Q: What chemical problem does this site pose for a nanobody?

A: The target is a DUF1330 domain-containing protein from Halobacteria, possibly just one domain of it. The site spans helices, strands and loops, and mixes oily side chains with acidic and basic ones. A binder has to cover the oily parts without stranding a charge away from water or a partner. Every structure and binding effect here is a prediction and may be mistaken.

Q: The target sequence is: MTNEPNPDSIVRRKLLKAGAVIAGALGMLPSATASGRENETQTNETTQSEPAQSQKGYVIAVDGITDRDRFMNEYFPVAAETTVAHDGEALVISFDPTVLDGEWGHDLTVALEFPSVRAAKEWYADDALQEVREIRHETTAYSNLIVTSQYSPEDRA

The starting nanobody is: QVQLVESGGGLVQAGGSLRLSCAASRSDVFPLTMGWYRQAPGKQRELVADIKIDGSTNYADSVKGRFTIARDNAKNTAYLQMNSLKPEDTAVYYCNAVLLFTRNSELWGQGTQVTVSS

Modelled complex:
């Protein structure tokens, strides 16, 4: 009945694997690392082809930060750990992007990649991340996040 | 190219203190874990202390109560305060960072010598 959102995080397991390598780990059976490995499940419910399963989900965020110390020490660690726990990866985390044209007045620009839009939505719904959502709002004048799918017009080929 | 910039090593008498620093050379790199390992002559490299991005810490038993690790996420810098130093703390100390991206994104510093004379 209790829906605990924090199983052993992929971050902890990745760190444990790195430590095992340093300690001279032997040839153990390899473990699957991708959570999006659902190829064995056929969705014959509708005539949906399986190409959509390979599309990544992207979270794009921009922030106007008013309290950088509190944002970086109370919010950001939870966002980072939950991102990895949901198989996400940070592609862009920038406080000083180069403006090529127009205006870009945000203090922080973020791009995260997830295995799917669904995974990104599950990340945002994570209880731990939601617990620090108010801190994110209190430390920013604005904080905008969107999720969108990978552009893959030929990926289904 | 991202590098870890280390400082603070040197020679000190037993009972003394040193403070090591380790900073990532770029502001757009966010280590999940930062810490120090050490290697004494003829011994294997061992974990001394690490600190995760959320501030939680881990220490080797041999340094608990004497060493304190801290980090400043806004500066991408970790600090190791080493108090009550003993001759057996003599080693090369290597900063290590595990990056947010993947488990293969690990950085090592060049190492700094800490020598504790009795």
């Amino acid at each position: 009945m209790t829906n605990e959102p924090n199983p052993d995080s992929i971050v902890r397991r990745k760190l444990l694997k790195a430590g095992a390598v340093i300690a001279g780990a032997l040839g153990m059976l390899p473990s699957a690392t991708a959570s999006g490995r659902e190829n064995e499940t056929q969705t014959n419910e509708t005539t949906q082809s399986e190409p959509a399963q390979s599309q990544k989900g992207y979270v794009i965020a921009v922030d106007g930060i008013t309290d950088r110390d509190r944002f970086m020490n109370e919010y950001f660690p939870v966002a980072a750990e939950t991102t990895v726990a949901h198989d996400g990866e940070a592609l862009v985390i920038s406080f000083d992007p180069t403006v090529l044209d127009g205006e870009w007045g945000h203090d922080l620009t973020v791009a995260l990649e997830f295995p799917s839009v669904r995974a990104a939505k599950e990340w945002y719904a994570d209880d731990a991340l939601q617990e620090v959502r108010e801190i994110r709002h209190e430390t920013t004048a604005y904080s905008n996040l969107i999720v969108t799918s990978q552009y893959s017009p030929e990926d289904r080929a | 190219q991202v590098q870890l910039v280390e400082s603070g090593g040197g020679l000190v008498q037993a009972g003394g203190s040193l403070r090591l620093s380790c900073a990532a050379s770029r502001s757009d790199v966010f280590p999940l874990t930062m810490g120090w390992y050490r290697q004494a002559p003829g011994k294997q490299r061992e974990l001394v202390a690490d600190i995760k991005i959320d501030g939680s810490t881990n220490y080797a038993d041999s340094v608990k109560g004497r060493f304190t690790i801290a980090r400043d996420n806004a500066k991408n810098t970790a600090y190791l305060q080493m108090n009550s130093l003993k001759p057996e703390d003599t080693a090369v100390y290597y900063c290590n960072a595990v990056l947010l991206f993947t488990r293969n994104s690990e950085l090592w510093g060049q190492g700094t010598q800490v020598t504790v004379s009795s």

How do we follow the changes?

A: Numbering runs sequentially along each chain, with no antibody scheme. Substitutions are always in the nanobody, and each round is compared with the reference, the best design so far.

Q: What does T102R do in CDR3?

A: It scores above the start and becomes the reference. The starting nanobody has no reliable placement on the target, whereas R102 now lies against the target's strand residues E89 and L91. Arginine plausibly suits this pair, offering a long hydrocarbon stem to the leucine and a positive tip near the glutamate.

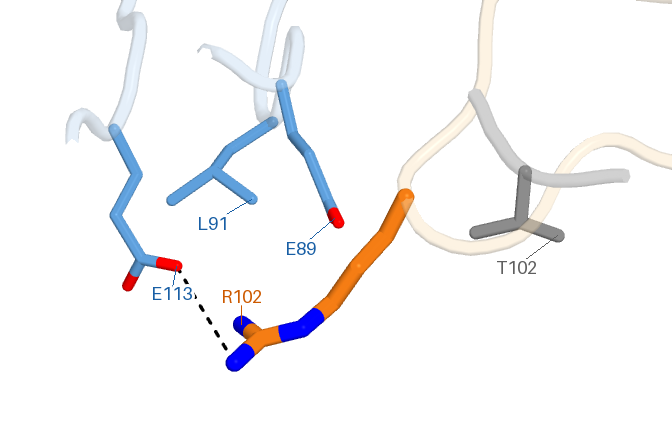
T102R near target E89, L91 and E113, with the old side chain gray, the new one orange and target residues blue. The close-ups each come from a single predicted structure, whose polar contacts are dashed; the discussion ignores those that don't recur across predictions.

Q: And K52L+D54S, in CDR2?

A: The modelled interface improves, and both are carried forward. Binder K52 only grazed target E81, while L52 rests against both E81 and R12. Binder D54 held a negative charge beside E81; S54 instead makes hydrogen bonds to it, one involving backbone. The pose shifts, adding a salt bridge from binder D50 to target R12, and contacts from binder L32 and I53 to target V84 and A80, respectively. Relief of charge repulsion is a likely contributor, though neither substitution is isolated.

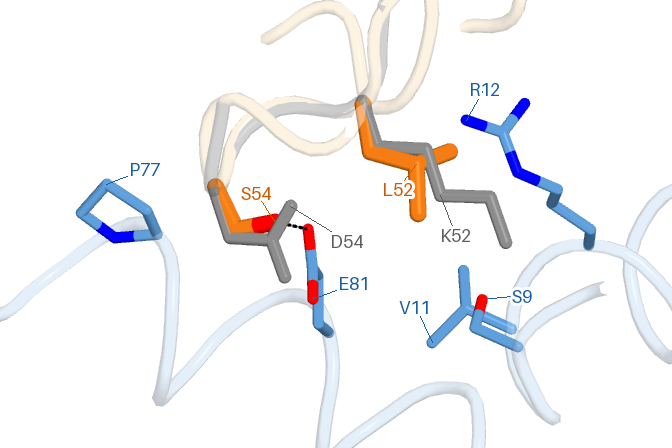
K52L+D54S with target R12, P77 and E81.

Q: How does F30S+L32S fare in CDR1?

A: It brings a large predicted loss. Binder F30 sat among target M72, F76, I93 and F95, and binder L32 against target L15 and V84. With two serines, the nanobody cannot be placed with confidence. Small polar side chains presumably leave these oily surfaces uncovered, although the loss cannot be divided between them.

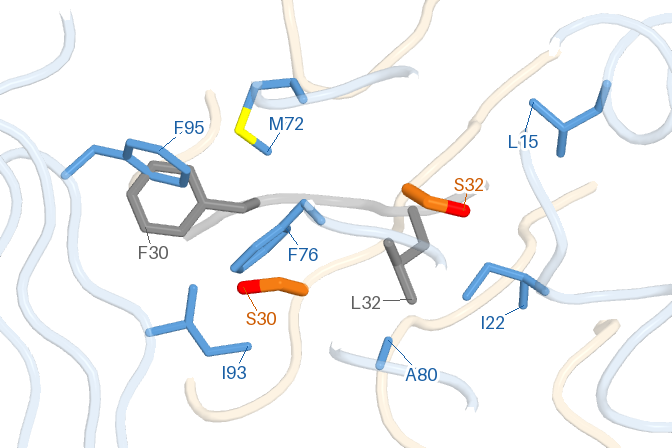
F30S+L32S with target L15, M72, F76, I93 and F95.

Q: What about S54T?

A: It scores level with the reference, so serine stays. Threonine keeps a hydrogen bond to target E81 and adds contact with P77, but the backbone hydrogen bond disappears, as does binder I53's contact with target A80. These changes may simply cancel.

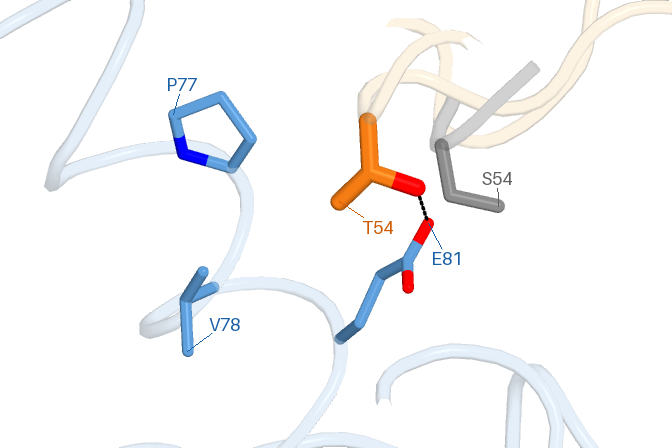
S54T beside target P77, V78 and E81.

Q: What comes of T33K, in CDR1?

A: There is no appreciable predicted change, and it is not kept. Threonine brushed target L15, and the longer lysine lies against it more fully. That extra contact apparently counts for little.

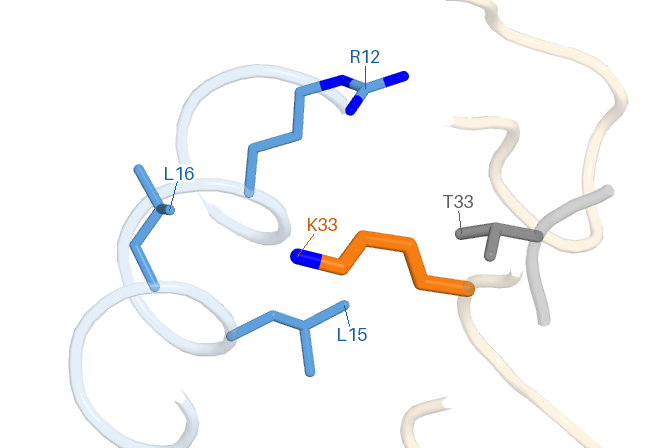
T33K with target R12, L15 and L16.

Q: How about I53W+R102Y, in CDR2 and CDR3?

A: The modelled interface deteriorates sharply. Binder I53 nestled against target F76, P77, A80 and E81, and R102 lay along target L91 and E89, by this stage forming a salt bridge with the latter. In a different pose, W53 meets target M72 and hydrogen-bonds to N73, while Y102 merely skims target V84. Added bulk, lost charge or both could explain why the old arrangement is abandoned.

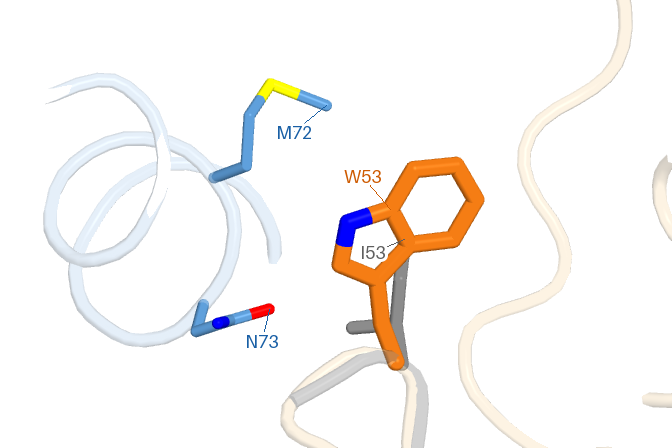
I53W with target M72 and N73.

Q: What happens with D50Y in CDR2?

A: This scores below the reference. Aspartate formed the salt bridge with target R12, and tyrosine finds no lasting partner. As the pose shifts, binder L32 loses target V84, and binder L52 loses target R12 and E81. The charge pair seems to help hold its neighbours in place.

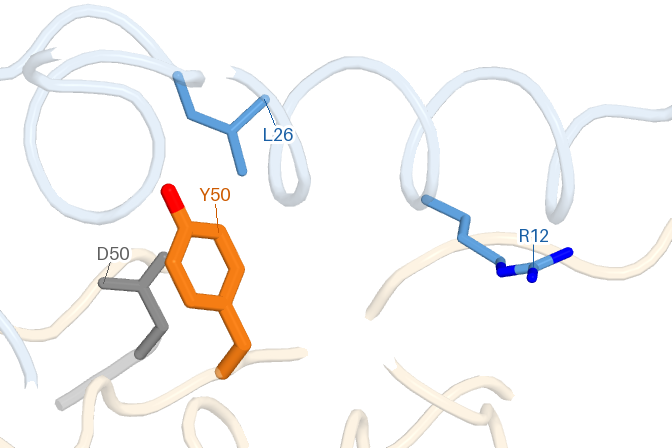
D50Y with target R12 and L26.

Q: And F30Y+I53M, across CDR1 and CDR2?

A: The pair gives a predicted gain and joins the reference. Y30 keeps the phenylalanine's contacts with target M72, F76 and I93, though not F95. M53 stays against target F76 and P77, gives up A80, and trades close packing with E81 for a backbone hydrogen bond. The pose shifts, and binder S54 keeps its hydrogen bonds to E81 but no longer packs against it. An aromatic ring is retained, and flexible methionine may fit the helix more easily than branched isoleucine, but neither can be credited alone.

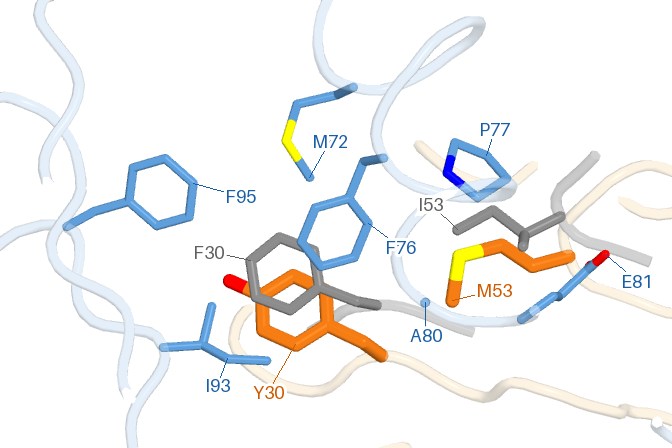
F30Y+I53M with target M72, F76, P77, E81 and I93.

Q: What does L99G do in CDR3?

A: The result is a predicted loss. Neither leucine nor glycine makes a persistent target contact here, yet the pose moves. The contacts do not explain the outcome.

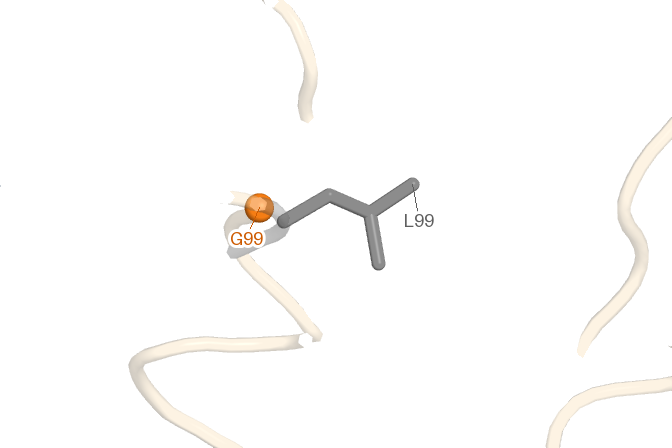
L99G, with no target residue close enough to be drawn.

Q: How does L52P+L107D turn out, in CDR2 and CDR3?

A: It scores far below the reference. Binder L52 rested against target R12 and E81, but in a different pose proline only just reaches E81. Position 107 has no stable target contact before or after. Proline may distort CDR2, or the new charge may disturb the nanobody itself; the pair cannot separate these possibilities.

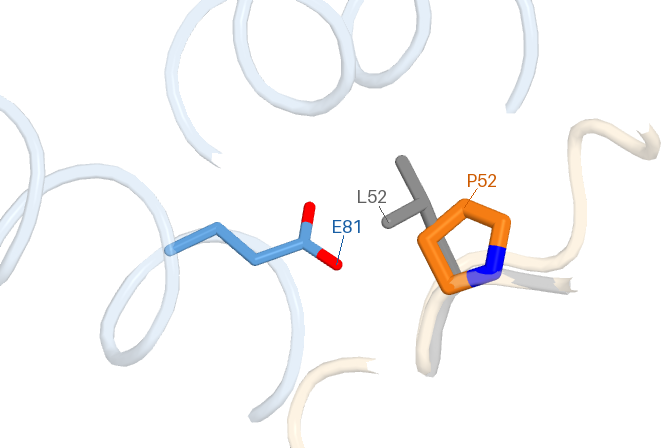
L52P near target E81.

Q: What about L32V+L99G?

A: The modelled interface holds about even, and the reference stands. V32 preserves the leucine's contacts with target L15, A80, E81 and V84, while G99 now lightly touches V84. With the shifted pose, binder L100 exchanges target I93 for T83. Since L99G alone was a predicted loss, valine appears to compensate in this setting, which need not mean it helps by itself.

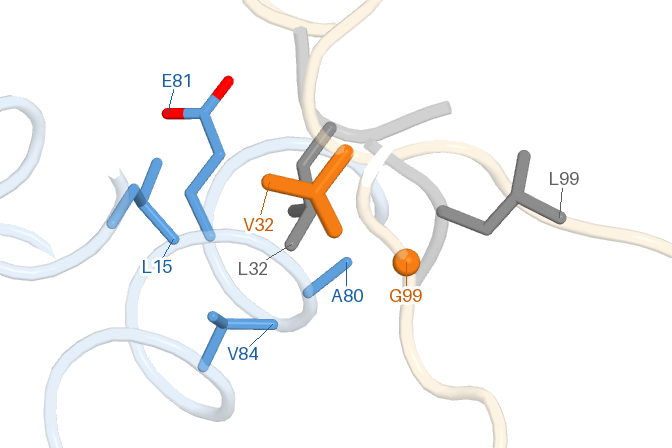
L32V+L99G with target L15, A80, E81 and V84.

Q: And D50H?

A: The modelled interface deteriorates. The salt bridge to target R12 goes, the pose shifts, and histidine settles against target K14 instead. Like tyrosine, it lacks the negative charge that presumably makes aspartate suit this spot.

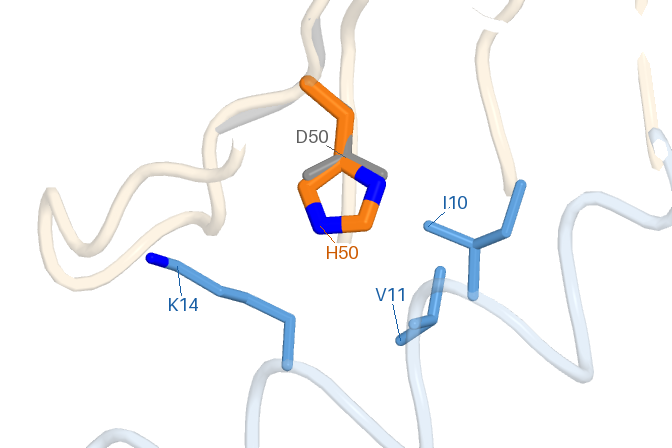
D50H with target I10, V11 and K14.

Q: What follows from I51E+R103M, in CDR2 and CDR3?

A: They amount to neither a predicted gain nor a loss, and are left behind. Binder I51 had no consistent target contact, and E51 only grazes target R12. M103 brushes target A18 and E89, as the arginine did. The pose shifts, adding a hydrogen bond from binder S56 to target R12 and a contact from binder V98 to target L15. Both substituted positions look peripheral.

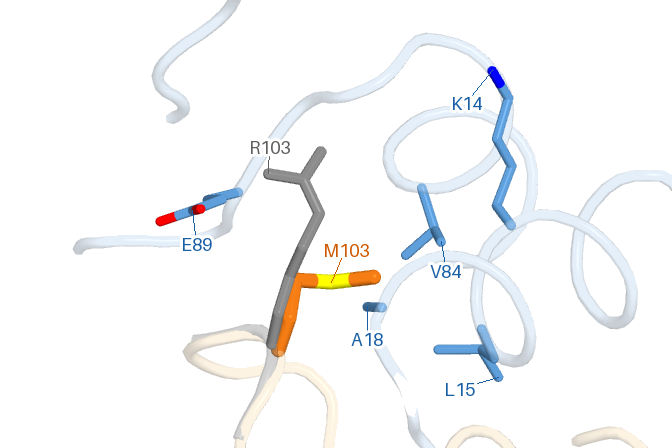
R103M with target A18, V84 and E89.

Q: How does F101Y+R102K do in CDR3?

A: It scores about the same as the reference, which is unchanged. Either ring at 101 just touches target A90. Binder R102 lay firmly against target L91, whereas lysine makes glancing contact with E89, A90 and L91. In the shifted pose, binder D50 gains contact with target K14, and binder L52 with target L15. Keeping a ring and a long, positive side chain may be why the pair is tolerated.

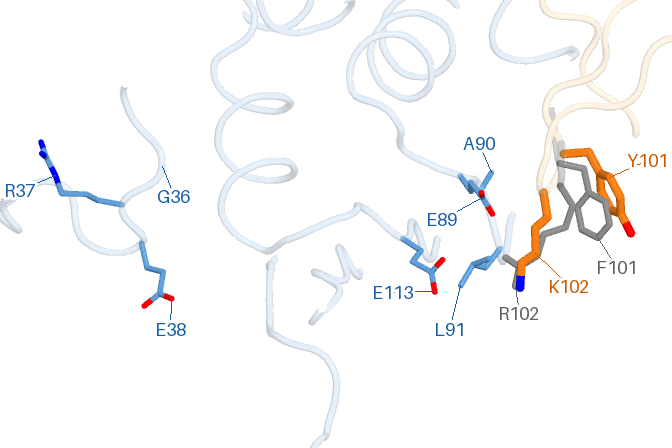
F101Y+R102K with target E89, A90 and L91.

Q: What about D50A+S54L?

A: A predicted loss follows, with a shift in pose. Alanine gives up the salt bridge to target R12 and finds nothing in its place. L54 lies against target P77, V78 and E81 and keeps the backbone hydrogen bond to E81, but has no hydroxyl for the other bond. The outcome fits the earlier replacements of binder D50, though leucine's share is unknown.

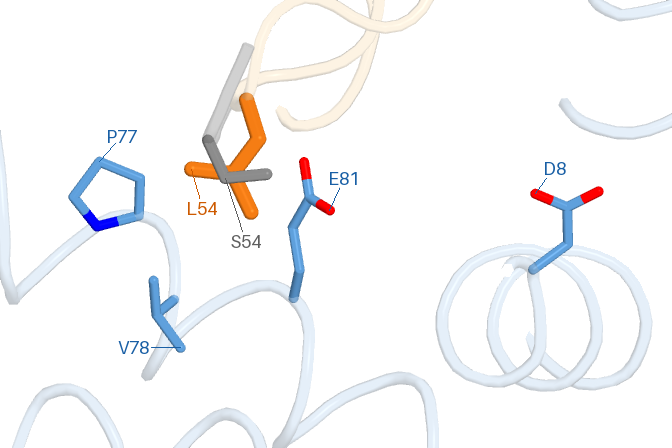
S54L with target P77, V78 and E81.

Q: And S54Y+R102N?

A: The design falls far below the reference in score. Y54 loses the serine's hydrogen bonds to target E81 and only skims it and P77. N102 lets go of target L91 and scarcely reaches E89. The pose shifts: binder F101 gains target A90 and I93, while binder L32 loses target A80. Tyrosine may be too bulky and asparagine too short, but both contact points weaken together.

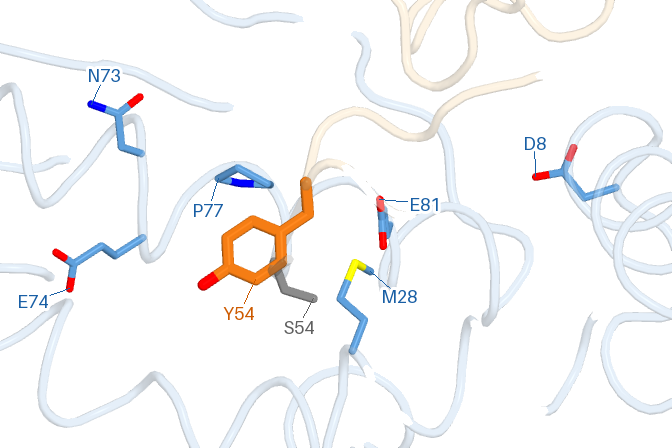
S54Y with target N73, P77 and E81.

Q: What does L32I+L52R do?

A: The modelled interface deteriorates as the pose shifts. I32 keeps target A80, E81 and V84 but loses L15. R52 keeps target E81 but loses R12. A positive side chain may be unwelcome so near that arginine, which would also fit the earlier lysine at 52, although the isoleucine could contribute.

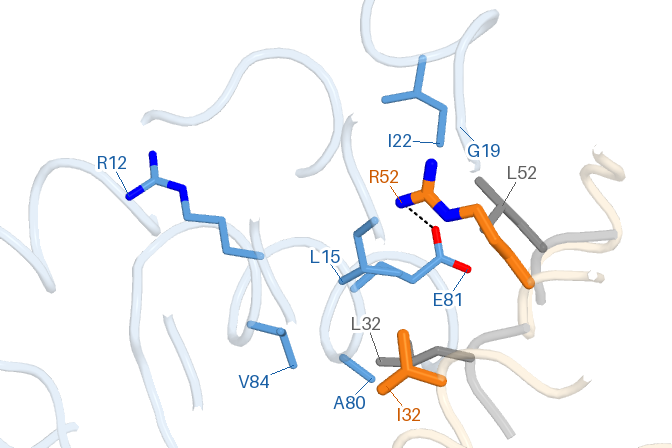
L32I+L52R with target R12, L15, E81 and V84.

Q: Which design comes out best overall?

A: The one carrying F30Y+K52L+I53M+D54S+T102R. It scores far above the start, and its predicted interface is moderately confident. Its sequence is: QVQLVESGGGLVQAGGSLRLSCAASRSDVYPLTMGWYRQAPGKQRELVADILMSGSTNYADSVKGRFTIARDNAKNTAYLQMNSLKPEDTAVYYCNAVLLFRRNSELWGQGTQVTVSS

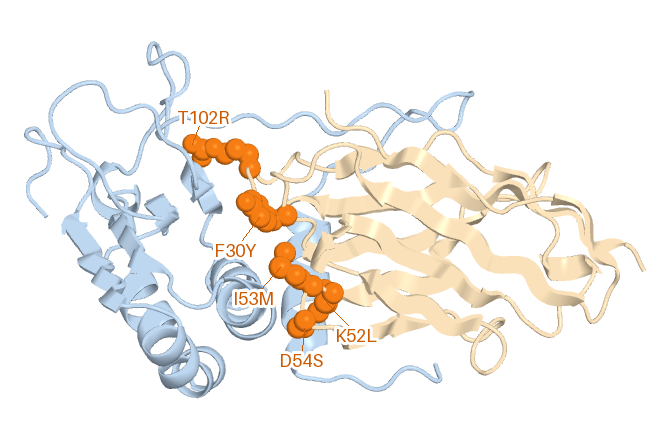
The whole final complex, with the target pale blue, the binder pale orange and side chains that differ from the start as orange spheres.

Q: So what does this target want from a binder?

A: The predictions favor hydrophobic coverage supported by well-placed polar groups. An aromatic binder residue at 30 covers target M72, F76 and I93, and an aliphatic one at 32 covers target L15, A80 and V84. Methionine at 53 lies against target F76 and P77. Binder L100, never substituted, meets target F76, A80, A90 and I93.

On the polar side, they favor aspartate at 50 for target R12, leucine at 52 against target R12 and E81, and a small hydroxyl residue at 54 for E81. A long, positive side chain at 102 suits target E89 and L91. Binder S56 also hydrogen-bonds to target D8 and R12, and framework R45 touches target L29, though neither is varied.

The clearest thing to avoid is losing the aspartate at 50, and glycine at 99 is unfavorable on its own. With less certainty, because the substitutions come in pairs, the predictions argue against serines at 30 and 32, proline or a positive charge at 52, bulky rings at 53 or 54, an acid at 54, and tyrosine or asparagine at 102.